# Notebook: a two-helix face on an ABM domain

One phenylalanine gives this site its character. It stands in a loop of the target, just before a strand, and offers a broad, greasy, aromatic surface to anything that docks there. The target is an ABM domain-containing protein from the Terrabacteria group, and the binder is a helical minibinder of 84 residues. Every structure and every effect described here comes from computation; nothing has been measured at the bench.

Target sequence: MFVRLVRFGFGTGKHAAAQALAAELVPAIGEQKGCNHVSFFGNEDDGEYGLVVHWETKADADAAAAVIQPRLQAGLAGNVQAFPHIHLFEVIESRP

Starting binder sequence: SSEKIEKIKKKLLKRFKKVFKKAARSMKASGASDEKIEEKFSKLYTKAKKEIKKVFSKNGASEKEIEEAIQEVLNIAISIFFND

Here is the predicted structure of the unmutated complex.
């Protein structure tokens, strides 16, 4: 099982843009093969947002990236001021 | 002219794309973690942004043209990170 973590700084005042991106990405990611859970999160006070996706396999995570990338790129474009933090982790331990 | 700015942008973006691709492939081949690759990309993007601002301003580009070029570099970097 794998977790993809994406963190991005929209900055304060862009919460509506973050909500719009979440509405676009969460359903699309949830439809991908091997997606066990997806959460879009943020802190409006500091303008930091993120996305965590649980994948059954690394291959599922890799395949989904190609489908989701255009939407992620479009949503980040014009809203972030630095390269986002993007990383895939293997799950060591988890509980429901 | 805007034609001059577009030619300059095309050359810069092509060079930046090669830099990002080379860094990703080299670092992956040497076993670098995604975190280290992301740190390198962040530094490369910061350098690319500074160079675009400098070169475009020197050649009379508008703020809109500068912002659009910076967005294009960011999109290129994100695309390469996901796909290379």
């Amino acid at each position: 099982m794998f977790v993809r973590l994406v963190r991005f700084g929209f900055g304060t005042g862009k919460h509506a843009a973050a909500q719009a991106l979440a509405a676009e990405l969460v359903p699309a990611i949830g439809e991908q093969k091997g997606c066990n859970h997806v959460s879009f999160f943020g802190n409006e006070d500091d303008g930091e947002y993120g996305l965590v996706v649980h994948w059954e396999t690394k291959a599922d995570a890799d395949a989904a990236a190609a489908v989701i990338q255009p939407r992620l790129q479009a949503g980040l474009a014009g809203n972030v001021q630095a390269f986002p933090h993007i990383h895939l982790f293997e799950v060591i331990e988890s509980r429901p | 002219s805007s034609e001059k700015i577009e030619k300059i942008k095309k050359k810069l973006l092509k060079r930046f794309k090669k830099v990002f691709k080379k860094a990703a492939r080299s670092m992956k081949a040497s076993g670098a973690s995604d975190e280290k690759i992301e740190e390198k990309f962040s530094k490369l993007y910061t350098k690319a942004k500074k160079e675009i601002k400098k070169v475009f301003s020197k050649n009379g580009a508008s703020e809109k043209e500068i912002e659009e070029a910076i967005q294009e570099v960011l999109n290129i970097a994100i695309s390469i990170f996901f796909n290379d």

The phenylalanine is the target's Phe83. Around it lie a target helix (Gln69 to Leu76), the loop from Ala77 to Pro84, and a strand carrying Ile86 and His87. The binder meets this surface with its helices 2 and 3. The starting design is the first current lead.

## Both helices at the Phe83 loop

Round 1 pairs two replacements, Glu38Phe + Leu74Phe. On helix 2, the binder's Glu38 lies against the target's Phe83 and His85 and hydrogen-bonds to His85. On helix 3, Leu74 nestles against Val80, Ala82 and Phe83. The pair is predicted to diminish binding, so the starting design remains the current lead. The model finds no dependable placement for either new side chain. Two bulky rings may be too much for the space, though the round can't say which one matters more.

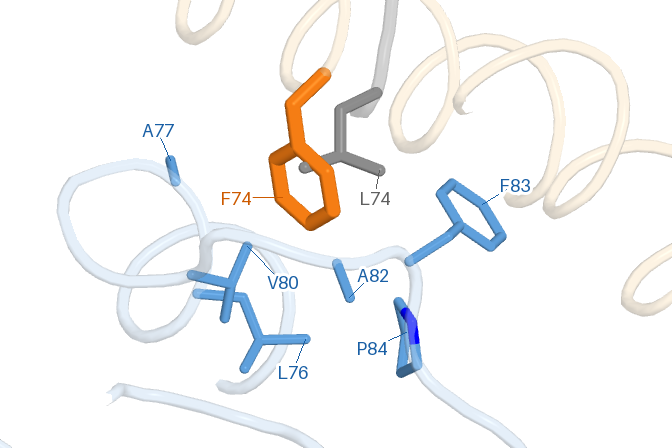
Close-up of Leu74Phe, with the old side chain in gray, the new one in orange and target residues including Val80, Ala82 and Phe83 in blue. Here and below, any dashes link polar atoms that lie close in one sampled model; the description keeps to bonds found in a majority of the models.

## The two ends of helix 3

Round 2 tries Ile78Leu + Asn83Leu. Ile78 touches the target's Gln73, Phe83 and Pro84, while Asn83, near the binder's C-terminus, only grazes Gln69. Computed binding goes up, and the double variant becomes the current lead. Leu78 now reaches Leu76 along with Phe83 and Pro84, and Leu83 rests on Pro70 and Gln73. The binder's Phe82, itself unchanged, adds contacts with Leu76 and Pro84. Swapping a polar end residue for a greasy one probably helps, but the two changes arrive together and share the credit.

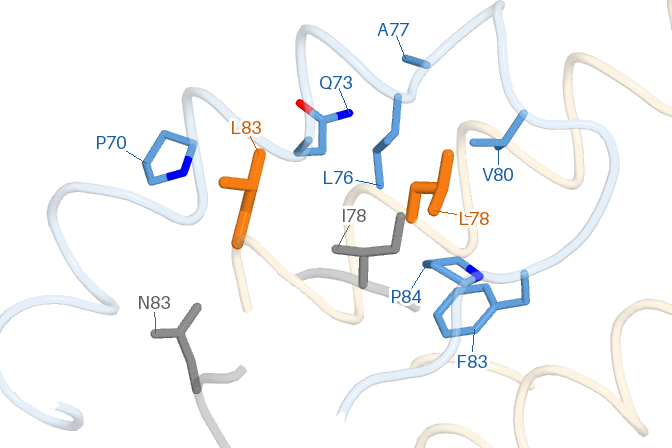
Close-up of Ile78Leu and Asn83Leu, with target residues including Pro70, Gln73, Leu76, Phe83 and Pro84.

Round 3 moves to the start of helix 3 with Glu67Arg, which reverses a charge. Glu67 has no lasting contact with the target. Predicted affinity is essentially unchanged, and the current lead stays. Arg67 finds no lasting contact either, which fits a position outside the interface.

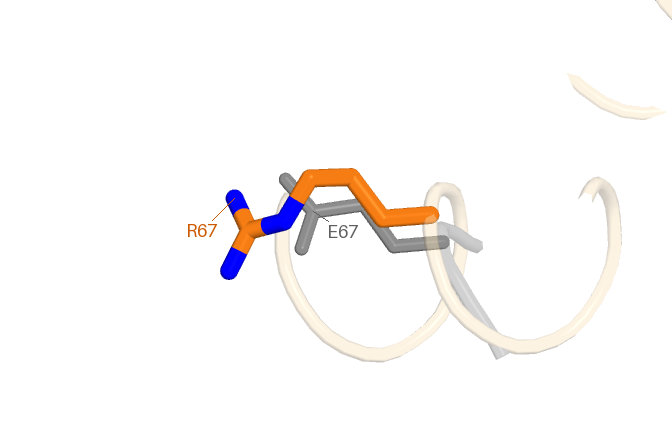
Close-up of Glu67Arg, where no target residue is close enough to be drawn.

## Leu74 and Phe81 beside the loop

Round 4 makes a single replacement, Leu74Val. In the current lead, Leu74 touches the target's Val80, Gln81, Ala82 and Phe83. The valine variant underperforms the current lead in silico and is set aside. Val74 keeps only a faint touch on Val80, and Phe82 and Leu83 lose some of their contacts too. The binder's Tyr45 gains a hydrogen bond to the backbone of Gln81 and a contact with Ala82, evidently without making up the difference. The likely reason is size: valine is shorter than leucine and fills less of the space by the loop.

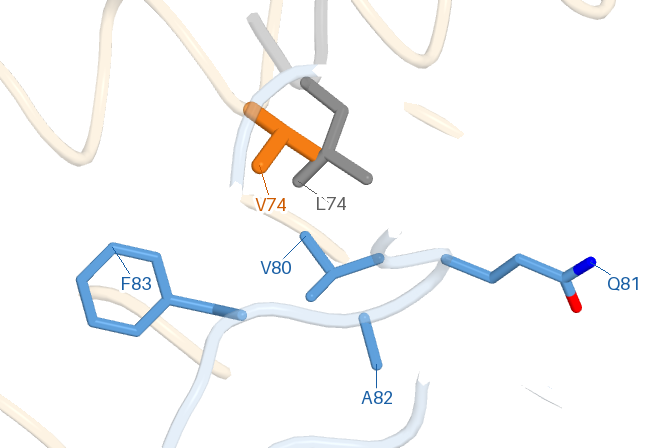
Close-up of Leu74Val, with the target's Val80, Gln81, Ala82 and Phe83.

Round 5 tests Phe81Trp. Phe81 lies on the target's Phe83 and Ile86. The tryptophan is predicted to bind worse, and the current lead holds. Trp81 still touches both residues, but the binder shifts as a whole. Leu74 loses Ala82, and Asn75 loses both its contact with Ala77 and its hydrogen bond to the backbone of Gly78. New contacts from Tyr45, Lys49 and Gln71 appear in exchange. A larger ring may simply not fit without pushing its neighbours out of place.

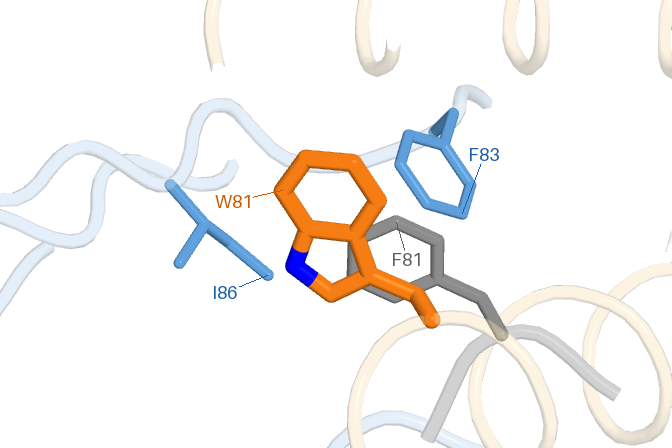
Close-up of Phe81Trp, with the target's Phe83 and Ile86.

## Between the helices and the loop

Round 6 combines Tyr45Asp + Leu78Phe. Tyr45, on helix 2, brushes the target's Gln81 and Ala82; Leu78 sits against Leu76, Phe83 and Pro84. Computed binding goes down sharply, and the current lead stays. Neither new residue gets a trustworthy placement. A charge in place of an aromatic ring and a bulkier group at position 78 could each do harm, and this round doesn't separate them.

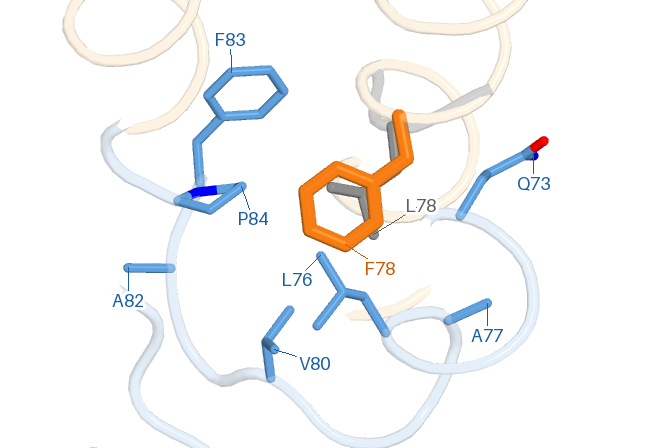
Close-up of Leu78Phe, with target residues including Leu76, Phe83 and Pro84.

Round 7 joins Lys47Ile + Asn75Asp. Lys47, on helix 2, has no lasting contact with the target. Asn75, on helix 3, touches Ala77 and hydrogen-bonds to the backbone of Gly78. This pair outperforms the current lead in silico and replaces it. Yet Asp75 keeps the same contact and the same hydrogen bond, and Ile47 still meets nothing on the target. The contacts therefore don't explain the gain, nor show which replacement brings it.

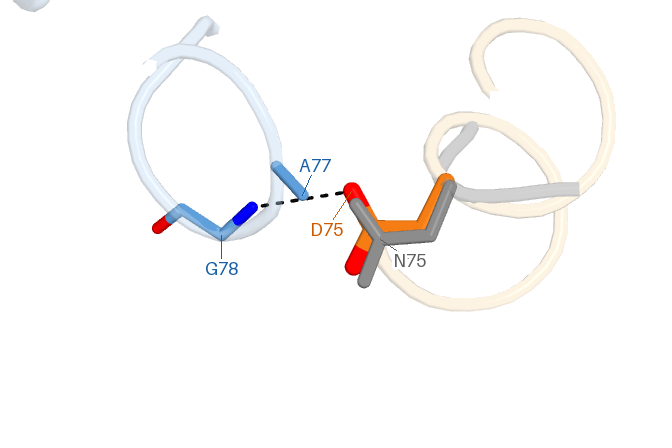
Close-up of Asn75Asp, with the target's Ala77 and Gly78.

## The last turns of helix 3

Round 8 applies Ser79Leu + Leu83Asn to the new lead. Ser79 just grazes the target's Gln73, and Leu83 rests on Pro70 and Gln73. Predicted affinity decreases, and the current lead is kept. Leu79 does no more than graze Gln73, while Asn83 loses all lasting contact and Phe82 lets go of Pro84. Losing a greasy side chain at position 83 is the plausible cause, although Ser79Leu may contribute.

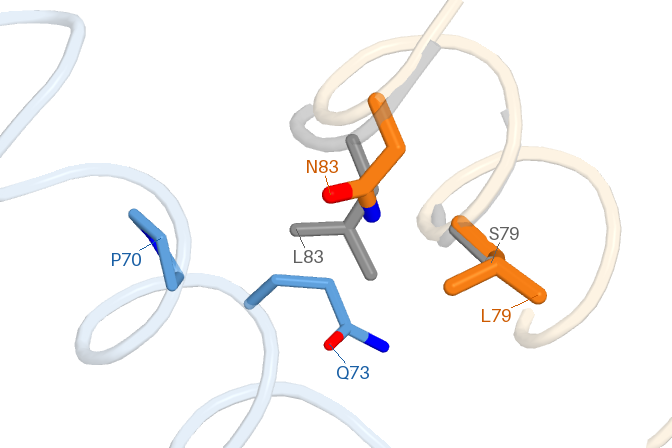
Close-up of Leu83Asn and Ser79Leu, with the target's Pro70 and Gln73.

Round 9 pairs Ser79Ala + Phe82Tyr. Ser79 is as before; Phe82 is buried among the target's Gln69, Leu72, Gln73, Leu76, Pro84 and Ile86. The pair is predicted to diminish binding, and the lead doesn't change. Ala79 behaves like the serine, and Tyr82 keeps every neighbour but Leu76. The extra hydroxyl may be poorly suited to such greasy surroundings.

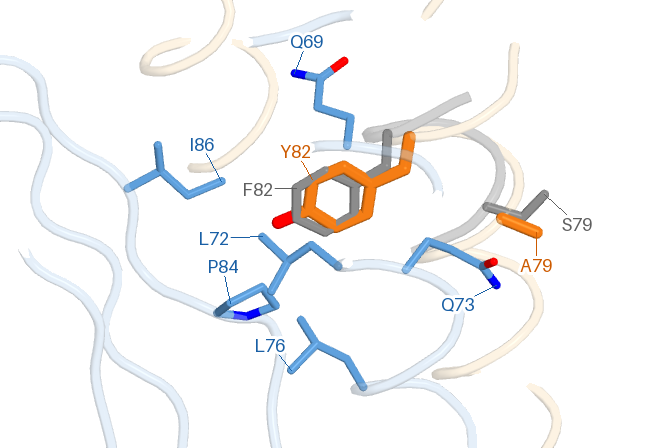
Close-up of Phe82Tyr and Ser79Ala, with target residues including Leu72, Leu76, Pro84 and Ile86.

Round 10 goes further at the same place with Phe82Asp alone, setting a charged group where the ring meets Leu72, Leu76, Pro84 and Ile86. Computed binding falls steeply, so the current lead stands. The model no longer offers a believable pose. A negative charge among greasy residues is a likely culprit, and here no second replacement clouds the reading.

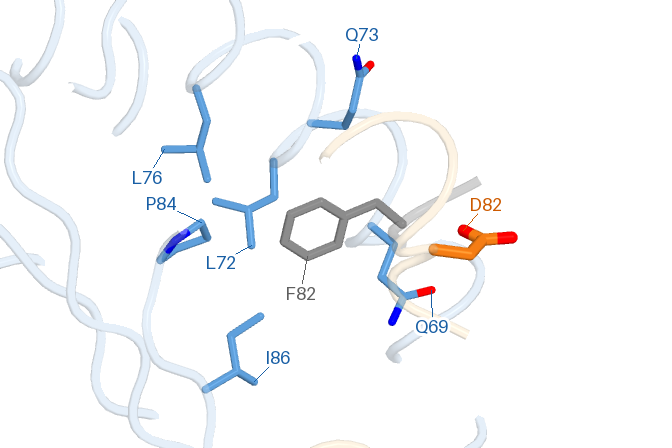
Phe82Asp laid onto the earlier design's pose, with target residues including Leu72, Leu76, Pro84 and Ile86.

## Ser42, Leu74 and the end of helix 3

Round 11 brings Ser42Asp + Leu74Val. Ser42, on helix 2, lightly touches the target's Phe83, and Leu74 again covers Val80 through Phe83. The pair is predicted to bind worse than the current lead, which remains. Asp42 grazes Phe83 and His85. Val74 keeps Val80, Gln81 and Ala82 but loses Phe83, in line with its shorter side chain. Glu38, Phe81 and Phe82 each give up a contact as well.

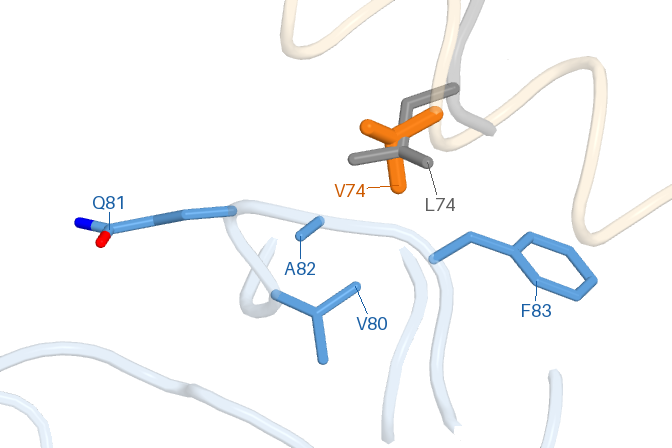
Close-up of Leu74Val, with the target's Val80, Gln81, Ala82 and Phe83.

Round 12 isolates Leu83Asn, removing the leucine that lies on Pro70 and Gln73. Alone, it still underperforms in silico, and the current lead is retained. Asn83 only skims Gln73, and Phe82 again loses Pro84. A polar side chain seems a weaker match than leucine for this patch, with or without a change at position 79.

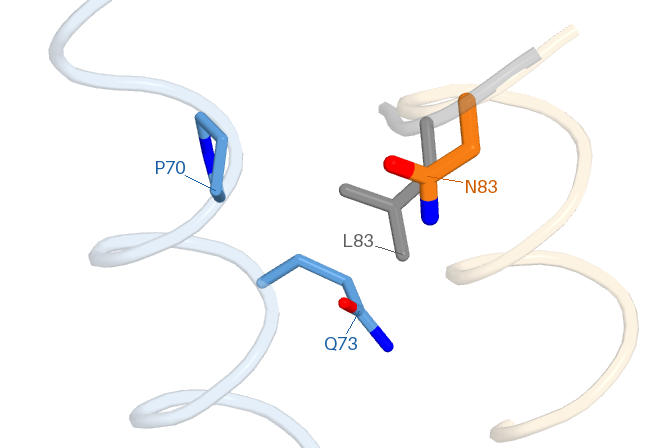
Close-up of Leu83Asn, with the target's Pro70 and Gln73.

Round 13 combines Leu78Val + Phe82Tyr. Leu78 touches Leu76, Phe83 and Pro84; Phe82 has the wide set of neighbours already described. Predicted affinity drops by a large margin, leaving the lead in place. Val78 holds on to Phe83 alone, and Tyr82 loses Pro84. The smaller valine probably leaves space unfilled, but the tyrosine may share the blame.

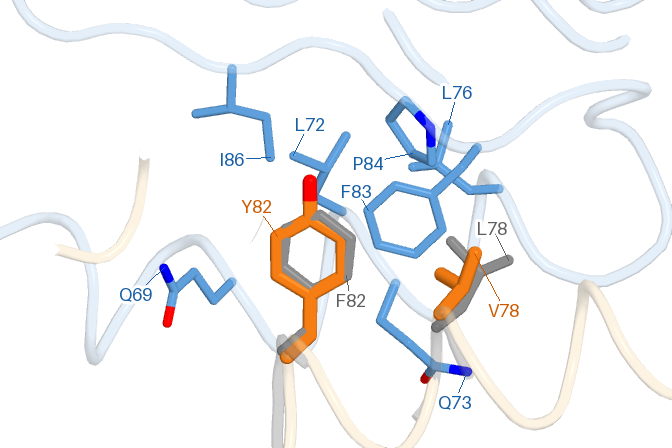
Close-up of Phe82Tyr and Leu78Val, with target residues including Leu72, Leu76, Phe83, Pro84 and Ile86.

## Positions 78 and 82 with their helix 2 neighbours

Round 14 is Tyr45Phe + Leu78Ala. Tyr45 brushes Gln81 and Ala82, and Leu78 holds its place against Leu76, Phe83 and Pro84. The result is predicted to bind far worse, and the current lead survives. No reliable pose emerges. Alanine is much smaller than leucine, so lost greasy contact is a fair guess, with the effect of Tyr45Phe unresolved.

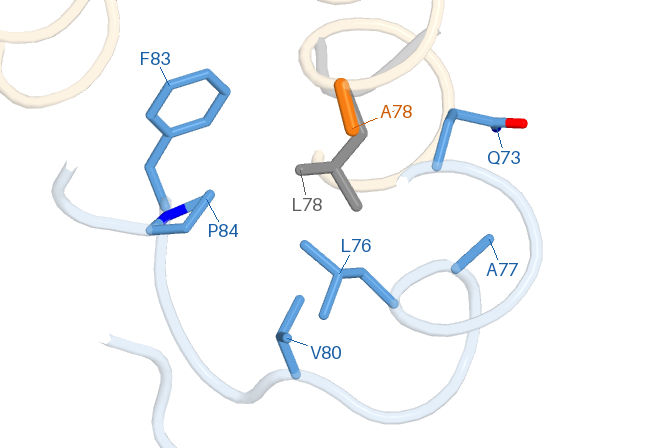
Leu78Ala laid onto the earlier design's pose, with target residues including Leu76, Phe83 and Pro84.

Round 15 is Ser42Val + Phe82Val. Ser42 lightly touches Phe83, and Phe82 fills its pocket of target residues from Gln69 to Ile86. In silico, the pair falls far short of the current lead and is dropped. Neither valine is placed with any confidence. Valine is greasy but lacks the bulk of an aromatic ring, which may be what position 82 misses.

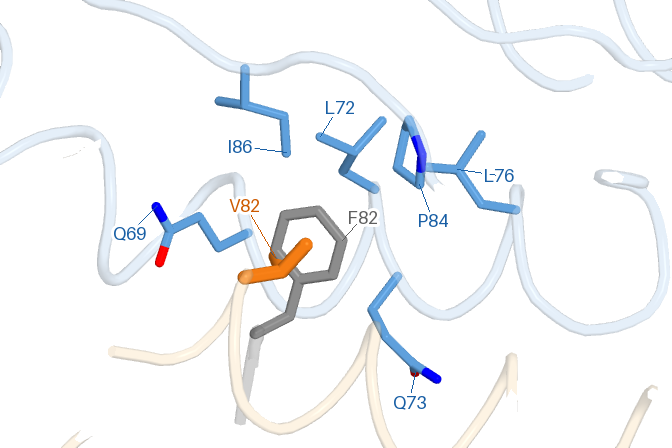
Close-up of Phe82Val, with target residues including Leu72, Leu76, Pro84 and Ile86.

## Helix 2 facing the strand

Round 16 tests Phe41Trp. Phe41 lies against the target's Phe83, one aromatic ring on another. The replacement is predicted to diminish binding, so the lead carries on. Trp41 still touches Phe83, and the contacts give no clear reason for the loss.

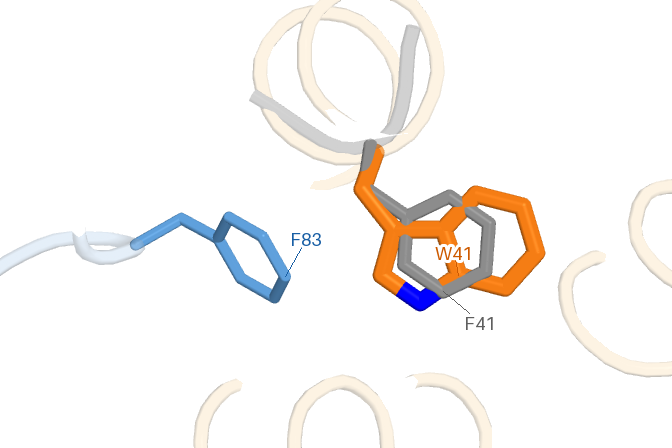
Close-up of Phe41Trp, with the target's Phe83.

Round 17 tests Glu38Ala. In the current lead, Glu38 touches Phe83, Pro84 and His85 and hydrogen-bonds to His85; alanine can't make that bond. The replacement is predicted to boost binding by a large margin, and it becomes the current lead. Ala38 now touches Ile86. The neighbouring Glu35 gains a salt bridge with the target's Arg4 and contacts with Ile86 and Leu88. A small side chain at position 38 perhaps leaves room for Glu35 to settle on the strand, where its charge is matched.

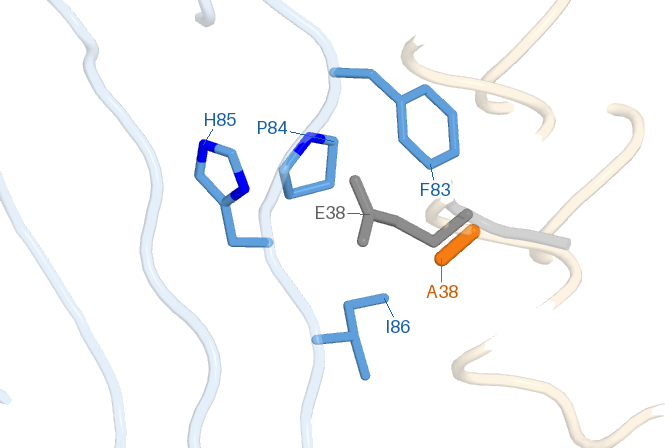
Close-up of Glu38Ala, with the target's Phe83, Pro84, His85 and Ile86.

This lead is the best design overall, predicted to bind far better than the start. It carries Glu38Ala, Lys47Ile, Asn75Asp, Ile78Leu and Asn83Leu.

Final binder sequence: SSEKIEKIKKKLLKRFKKVFKKAARSMKASGASDEKIAEKFSKLYTIAKKEIKKVFSKNGASEKEIEEAIQEVLDIALSIFFLD

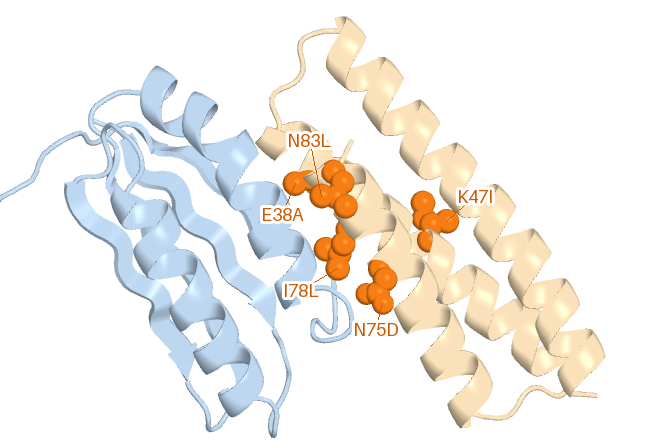
The whole final complex, with the target in pale blue, the binder in pale orange and the side chains that differ from the start as orange spheres.

## What this target wants from a binder

The predictions favor a greasy helix 3 that fits closely around Phe83 and the neighbouring target helix. Position 82 appears to need phenylalanine: aspartate alone is strongly disfavored, and tyrosine and valine do poorly in the pairs that contain them. Position 74 favors leucine, since valine loses both alone and in a pair, and phenylalanine fares no better alongside Glu38Phe. Leucine also looks best at position 78, though every test there is paired with another change. At position 83 the case for leucine over asparagine is firmer, because the single reversal is predicted to hurt.

Phenylalanine is favored over tryptophan at positions 41 and 81, so more aromatic bulk isn't automatically better. At position 75, either asparagine or aspartate can hydrogen-bond to the backbone of Gly78; the preference for aspartate remains tied to Lys47Ile.

On helix 2, the predictions favor a small residue at position 38 and an acidic one at position 35, within reach of Arg4. The hydrogen bond from Glu38 to His85 looks worth giving up, a reminder that one polar contact can cost more than it brings. What to avoid, then, is charge in the Phe82 pocket, undersized side chains at positions 74 and 78, and bulk that forces the helices to shift.